Q: What is the starting design, and how does it sit on the target?

The target, a DUF1844 domain-containing protein from a Candidatus Bathyarchaeota archaeon: MSDPSGQPVELLQLDIEEILQFFISVTSTKSVLYLGANLTADQEPNKDLEKARISIDTTRMLVETLKPLISKEEAKQLNEVVSNLQLAYVKEAD

The starting nanobody: EVQLVESGGGLVQAGGSLRLSCAASGFFLVVNNNYWYRQAPGKEREWVAAIYLFGRTDYADSVKGRFTISRDNSKNTVYLQMNSLKPEDTAVYYCNVAPGPPTRFGYSYWGQGTQVTVSS

Modelled complex:
């Protein structure tokens, strides 16, 4: 198998499970950034609680859609990620 | 801050073992693909191992059967267990995180690297 990160594919070439995985990665990462994290130490946070809520809710819906296609253990792990994002949102919204 | 920190490198005799760690802060490894790469002096960086969002793993042919990638989600840490080490495994090893299947528009984050030296 060749270098998986060195051979990018177009999104339309992916099966739906892979597309869901891709967007779960992206929306969960955006959620963390909108909650006030930054990508580098010298970057200002992009805290935006309204967009954090949108991205967290989107992550949850994507995870719910993916769950029938993955193992119970993987589903539990993704549910824990969503729960942790929701808790972090509540703490930041205080 | 989003950070990836590798550790566990060092000097080891051929035939020996090392376990590398990549601890992440500021985001969740479990919702991303996680990779190990290595770069030997004078060579291009090459892919070593992957663990995907659903826990499937893949390995470069040169390390199959000797290396094992794993993830501990409670510690937000990815590991590379390296057994039966050879001098040609000598390199700086890098942790990399990216979204699911690689696409032209995905992100990619790298750690600082940890040196592995295998003496004969």
């Amino acid at each position: 198998m060749s270098d998986p990160s060195g051979q990018p594919v177009e999104l339309l070439q992916l099966d739906i499970e892979e597309i869901l995985q891709f967007f779960i990665s992206v929306t969960s990462t955006k959620s963390v950034l909108y909650l006030g994290a930054n990508l580098t130490a010298d970057q200002e946070p992009n805290k935006d609680l309204e967009k954090a809520r949108i991205s967290i809710d989107t992550t949850r819906m994507l995870v719910e859609t993916l769950k029938p296609l993955i193992s119970k253990e993987e589903a539990k792990q993704l549910n824990e990620v969503v729960s942790n994002l929701q808790l972090a949102y509540v703490k930041e919204a205080d | 801050e989003v950070q990836l920190v590798e550790s566990g490198g060092g000097l080891v005799q051929a035939g020996g073992s090392l376990r590398l760690s990549c601890a992440a802060s500021g985001f969740f490894l479990v919702v991303n693909n996680n990779y190990w790469y290595r770069q030997a002096p004078g060579k291009e960086r090459e892919w070593v191992a992957a663990i995907y969002l659903f826990g499937r793993t893949d390995y470069a042919d040169s390390v199959k059967g000797r290396f094992t990638i794993s993830r501990d989600n409670s510690k937000n840490t990815v590991y590379l267990q390296m057994n039966s080490l050879k001098p040609e495994d000598t390199a700086v090893y890098y942790c990399n995180v990216a979204p699911g299947p690689p696409t032209r528009f995905g992100y990619s984050y790298w750690g600082q690297g940890t040196q592995v030296t295998v003496s004969s």

A: All structures and binding outcomes here come from computation, not experiment. Numbering runs sequentially along each chain. The binder's CDR1 lies against target helices around Ser25 and Val81, CDR2 meets target Gln21, and CDR3 reaches from the target's N-terminal loop to its helical Phe22 and Thr29.

Q: What does D58E+R104H do?

A: Predicted binding is about the same, so neither change is kept. In CDR2, Glu58 leaves target Met1 and grazes Pro4. In CDR3, His104 still packs against target Pro8 but loses arginine's salt bridge to Glu10, which suggests that charge pair is dispensable.

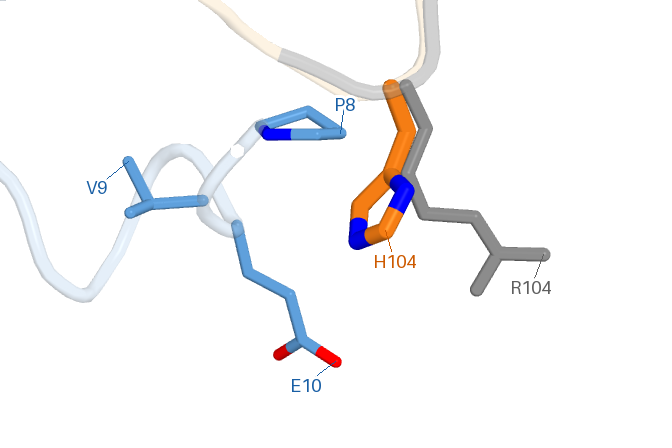
R104H beside target Pro8, Val9 and Glu10, with the old side chain gray, the new one orange and target residues blue. The close-ups each come from a single predicted structure, whose polar contacts are dashed; the text follows the consensus of the predictions, so the two can differ.

Q: And P102R+R104S?

A: This is a comparable predicted binder, and the start stays. Arg102 retains proline's backbone hydrogen bond with target Val9, which needs no particular side chain, and bonds to Pro4's backbone. Ser104 gives up the salt bridge.

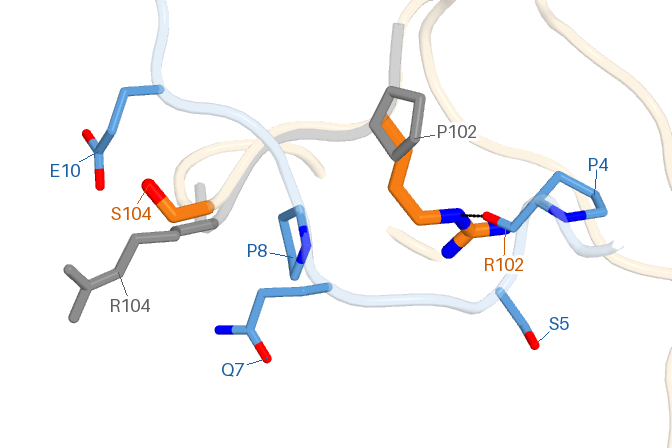
P102R+R104S near target Pro4, Ser5, Pro8 and Glu10.

Q: How does Y52G+P99R+T103V fare?

A: It is a poorer predicted binder and is dropped. Binder Tyr52 only grazed target Pro4, while Pro99 and Thr103 packed against target Phe22. The variant has no reliable pose, so new contacts cannot explain the result.

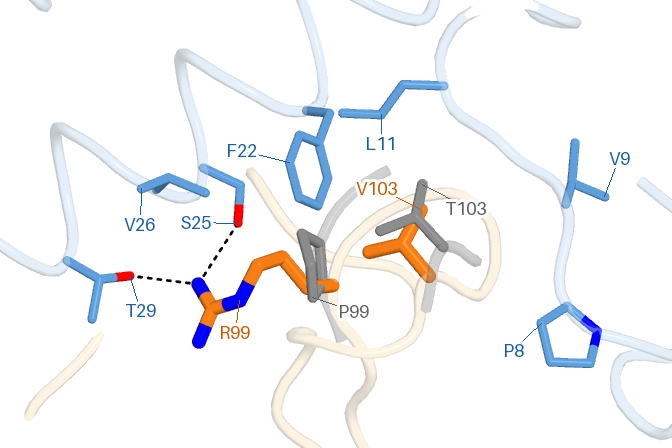
P99R+T103V with target Leu11, Phe22 and Val26.

Q: What about D58V+Y109F?

A: The prediction hardly moves, and the start remains. Val58 trades target Met1 for Ser2. Phe109 rests on target Leu39 as tyrosine did, so the hydroxyl seems unnecessary.

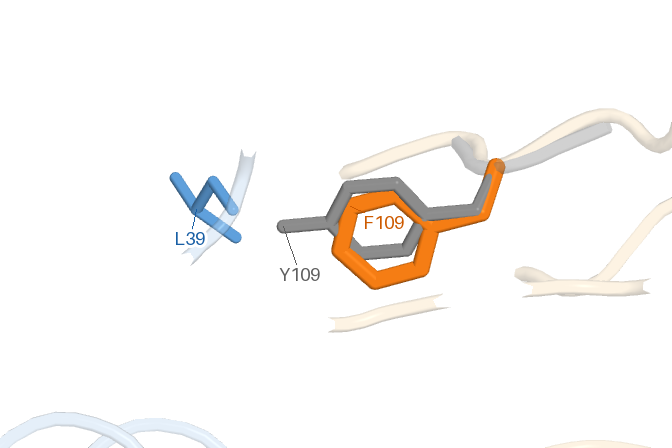
Y109F against target Leu39.

Q: And Y35I alone?

A: It is a similar predicted binder and is not adopted. The smaller CDR1 side chain holds target Pro4 but releases Ser5, and binder Tyr37 loses its hydrogen bonds to target Asp3 and Ser5. Those bonds apparently add little.

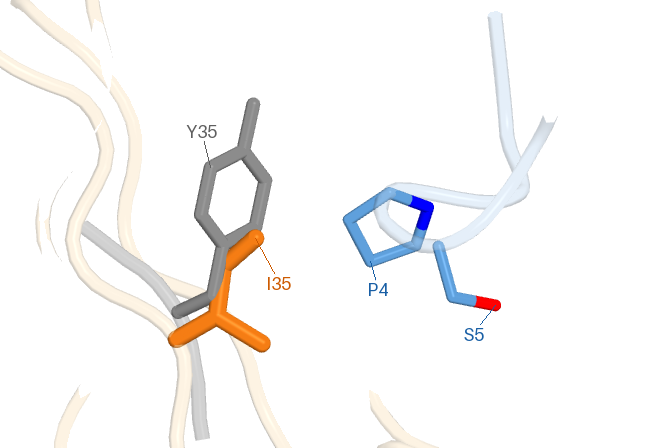
Y35I beside target Pro4 and Ser5.

Q: What comes of N33S+F54S+G106F?

A: A poorer predicted binder, which is set aside. Binder Phe54 covered target Gln21, Leu66 and Ile70, whereas serine offers only a backbone hydrogen bond to Glu74. Phe106 packs on target Phe22, which binder Thr103 leaves, and position 33 makes no lasting contact either way. Uncovering the hydrophobic patch may hurt, but no change is isolated.

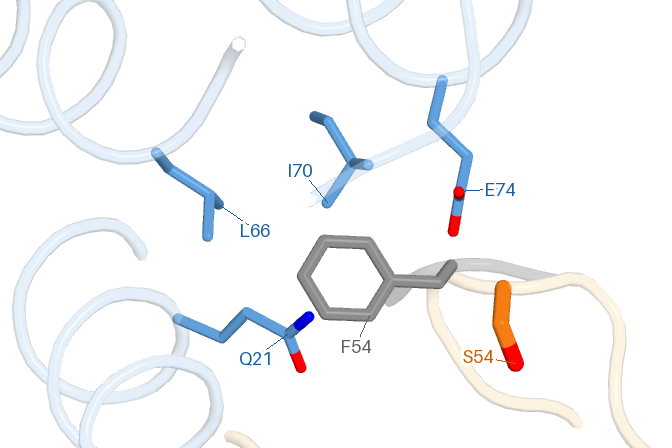
F54S among target Gln21, Leu66, Ile70 and Glu74.

Q: How about D58W+P101W+T103F?

A: This too is a poorer predicted binder and is discarded. Trp58 stays on target Met1. Trp101 keeps target Leu14 and takes up Val9 and Leu11, while Phe103 loses threonine's hold on Leu11 and Phe22. The pose shifts, perhaps to accommodate the bulky rings.

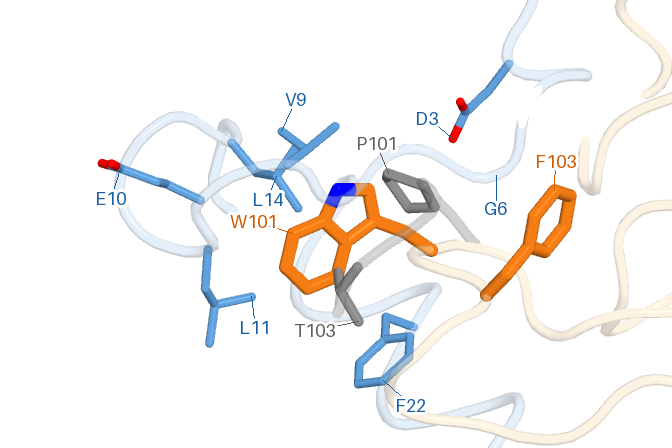
P101W+T103F near target Val9, Leu11, Leu14 and Phe22.

Q: What does L53M do?

A: It gives a better predicted binder and becomes the working design. Both CDR2 residues pack against target Gln21, so the contacts don't explain the gain. Flexible, unbranched methionine may simply fit the helix surface more closely.

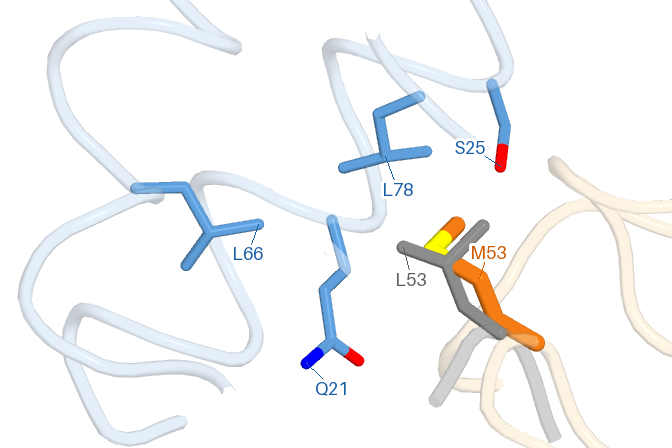
L53M with target Gln21, Ser25, Leu66 and Leu78.

Q: And V31I+Y52A+T103I?

A: The variant is a poorer predicted binder than the working design and is dropped. Ile31 keeps target Ser25 and Val81 but loses Ile24, Ala52 no longer grazes target Pro4, and Ile103 adds target Leu14. Which change hurts is unclear.

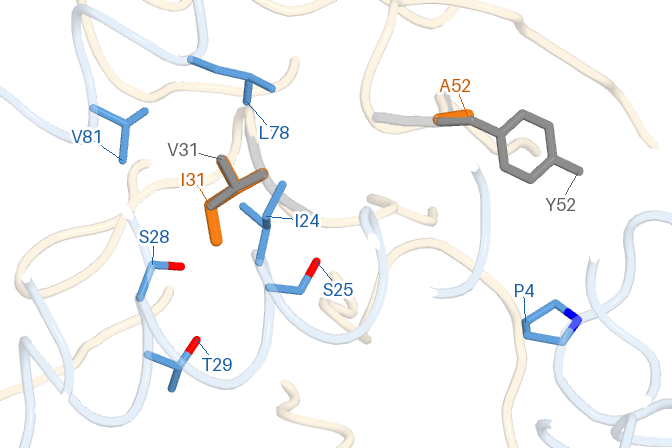
V31I+Y52A with target Pro4, Ile24, Ser25 and Val81.

Q: How does G26W+Y52N fare?

A: It is a better predicted binder, and both changes carry forward. Gly26 only brushed target Val32, whereas tryptophan packs against Leu39. Asn52 has no stable contact. CDR1 resettles: its Phe28 leaves target Val81 and Leu85 and gains a backbone hydrogen bond to Asn84, while its Leu29 meets Val32 and Asn84. The added hydrophobic packing plausibly helps, though the changes share the credit.

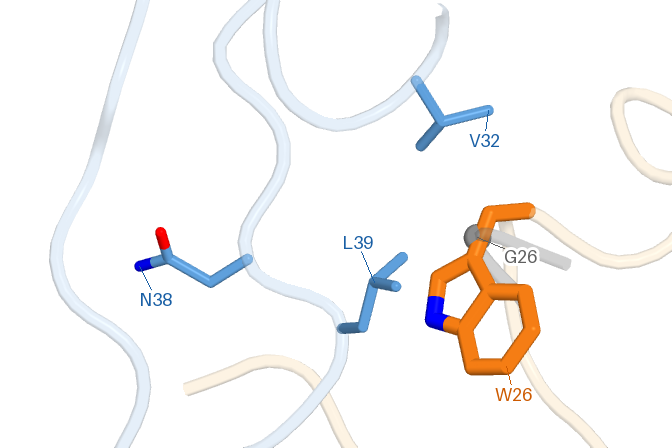
G26W near target Val32, Asn38 and Leu39.

Q: What about R56N+G100L?

A: That makes a far poorer predicted binder, so it is dropped. Asn56 loses arginine's salt bridge to target Glu74. Leu100 swaps glycine's backbone hydrogen bond to target Ser25 for contacts with Gln21 and Phe22, and binder Leu29 loses its packing. Either the lost charge or crowding at the helix could be responsible.

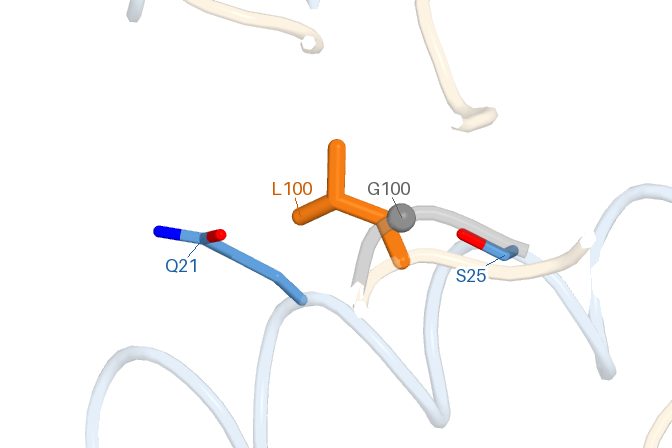
G100L beside target Gln21 and Ser25.

Q: And G106K alone?

A: Also a far poorer predicted binder, and not kept. Glycine skimmed target Phe22, but lysine finds no lasting partner, and binder Trp26 and Leu29 leave target Leu39 and Val32. Since phenylalanine here also appeared in a poorer variant, CDR3 may need glycine's small size or backbone freedom.

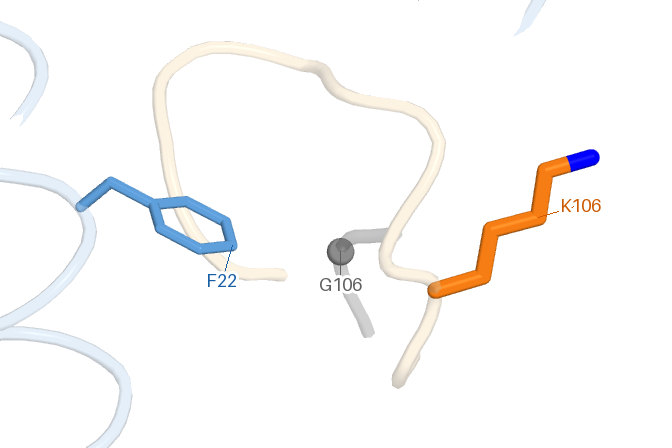
G106K near target Phe22.

Q: What does W26L+T103W+Y107S give?

A: A much poorer predicted binder, leaving the working design in place. Leu26 moves from target Leu39 to Val32, and Trp103 loses Leu11 and Phe22. Ser107 gives up all of tyrosine's packing and hydrogen bonding along target Ser25, Val26 and Thr29. That loss is a likely contributor, though never tested alone.

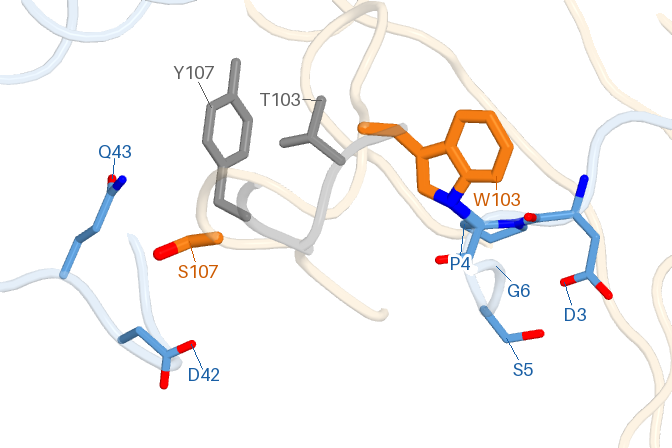
T103W+Y107S near target Asp3, Pro4, Asp42 and Gln43, with the old binder laid onto the new pose.

Q: How about G100D+R104S?

A: This variant is a poorer predicted binder and is dropped. Asp100 keeps the backbone bond to target Ser25 and adds one with Phe22. Ser104 loses its bonds to target Val9 and Glu10, and CDR1 contacts rearrange. R104S was tolerated in an earlier pairing, so suspicion leans toward replacing Gly100.

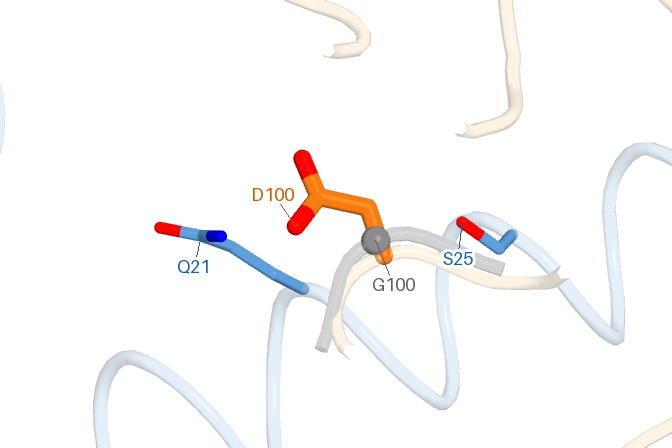
G100D beside target Gln21 and Ser25.

Q: And F28Y+V31P+N32S in CDR1?

A: Together they make a better predicted binder, the new working design. Tyr28 preserves the contacts with target Asn84. Pro31 retains target Ser25, Leu78 and Val81 but releases Ile24 and Ser28, and Ser32 loses asparagine's hydrogen bond to target Thr29. Binder Pro99 gains target Val26, and binder Tyr107 a hydrogen bond to Ser25. Proline may stiffen the loop usefully, but no single change can claim the gain.

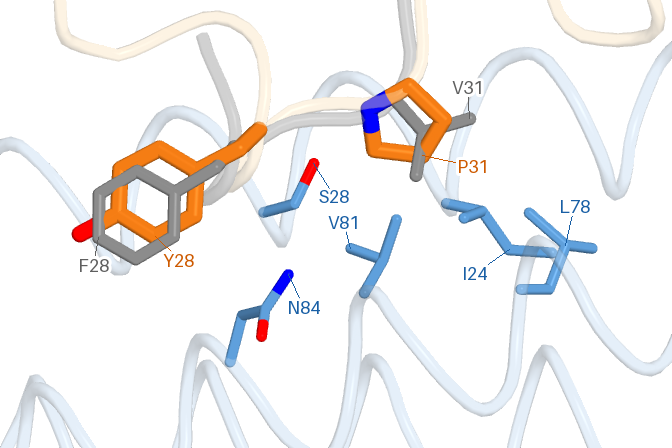
V31P+F28Y with target Ile24, Leu78, Val81 and Asn84.

Q: What comes of D58E+F105Y?

A: The pair yields a poorer predicted binder and is not kept. Glu58 loosens contact with target Met1. Tyr105 packs on target Leu11, where phenylalanine brushed Glu10 and Phe22. D58E was tolerated in an earlier pairing, so a hydroxyl in hydrophobic surroundings may be the cost.

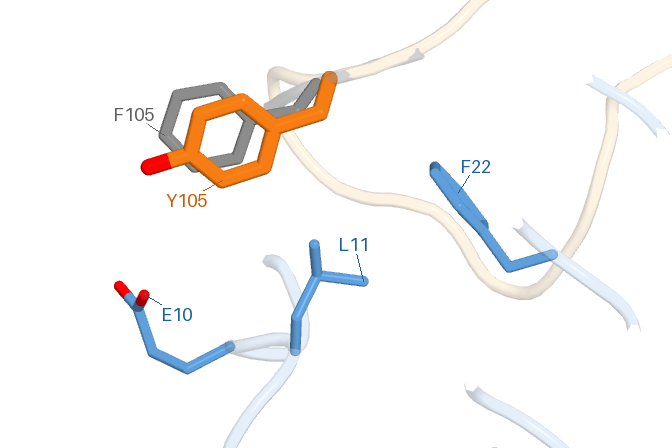
F105Y among target Glu10, Leu11 and Phe22.

Q: And L29Q?

A: It is a poorer predicted binder, so leucine stays. Leu29 packed against target Val32, Asn84 and Leu85. Glutamine holds none of them, and binder Tyr28 loses Asn84 too. This largely nonpolar patch seems to suit a hydrophobic side chain.

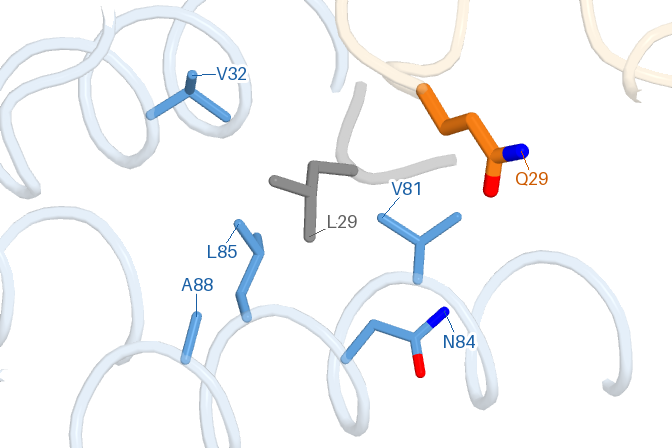
L29Q near target Val32, Asn84 and Leu85.

Q: Which design is best overall?

A: The one carrying G26W+F28Y+V31P+N32S+Y52N+L53M. It is a far better predicted binder than the start, with a confidently modelled interface.

Its sequence: EVQLVESGGGLVQAGGSLRLSCAASWFYLVPSNNYWYRQAPGKEREWVAAINMFGRTDYADSVKGRFTISRDNSKNTVYLQMNSLKPEDTAVYYCNVAPGPPTRFGYSYWGQGTQVTVSS

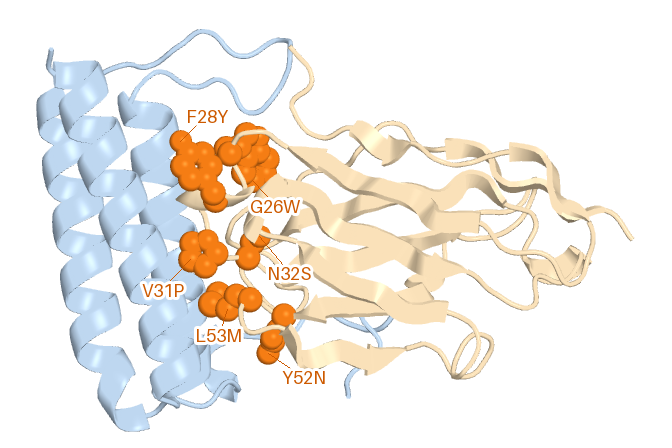
The final complex, with the target pale blue, the binder pale orange and side chains that differ from the start as orange spheres.

Q: What does this target want from a binder?

A: The predictions favor mostly hydrophobic cover of its helices. In CDR1, that means leucine at 29 against target Val32 and Leu85 and, from combined changes, tryptophan at 26 on Leu39, an aromatic at 28 beside Asn84, and proline at 31 over Leu78 and Val81. In CDR2, they favor methionine at 53 on target Gln21 and probably phenylalanine at 54 near Ile70. In CDR3, Pro99 on target Phe22 and Tyr107 along Ser25 to Thr29 appear worth keeping.

Binder positions 35, 58, 102 and 104, facing the target's N-terminal loop, look more forgiving. The predictions argue against polar glutamine at 29 and lysine at 106 and, less directly, against replacing binder Gly100 or Thr103 or shrinking Phe54 or Tyr107 to serine.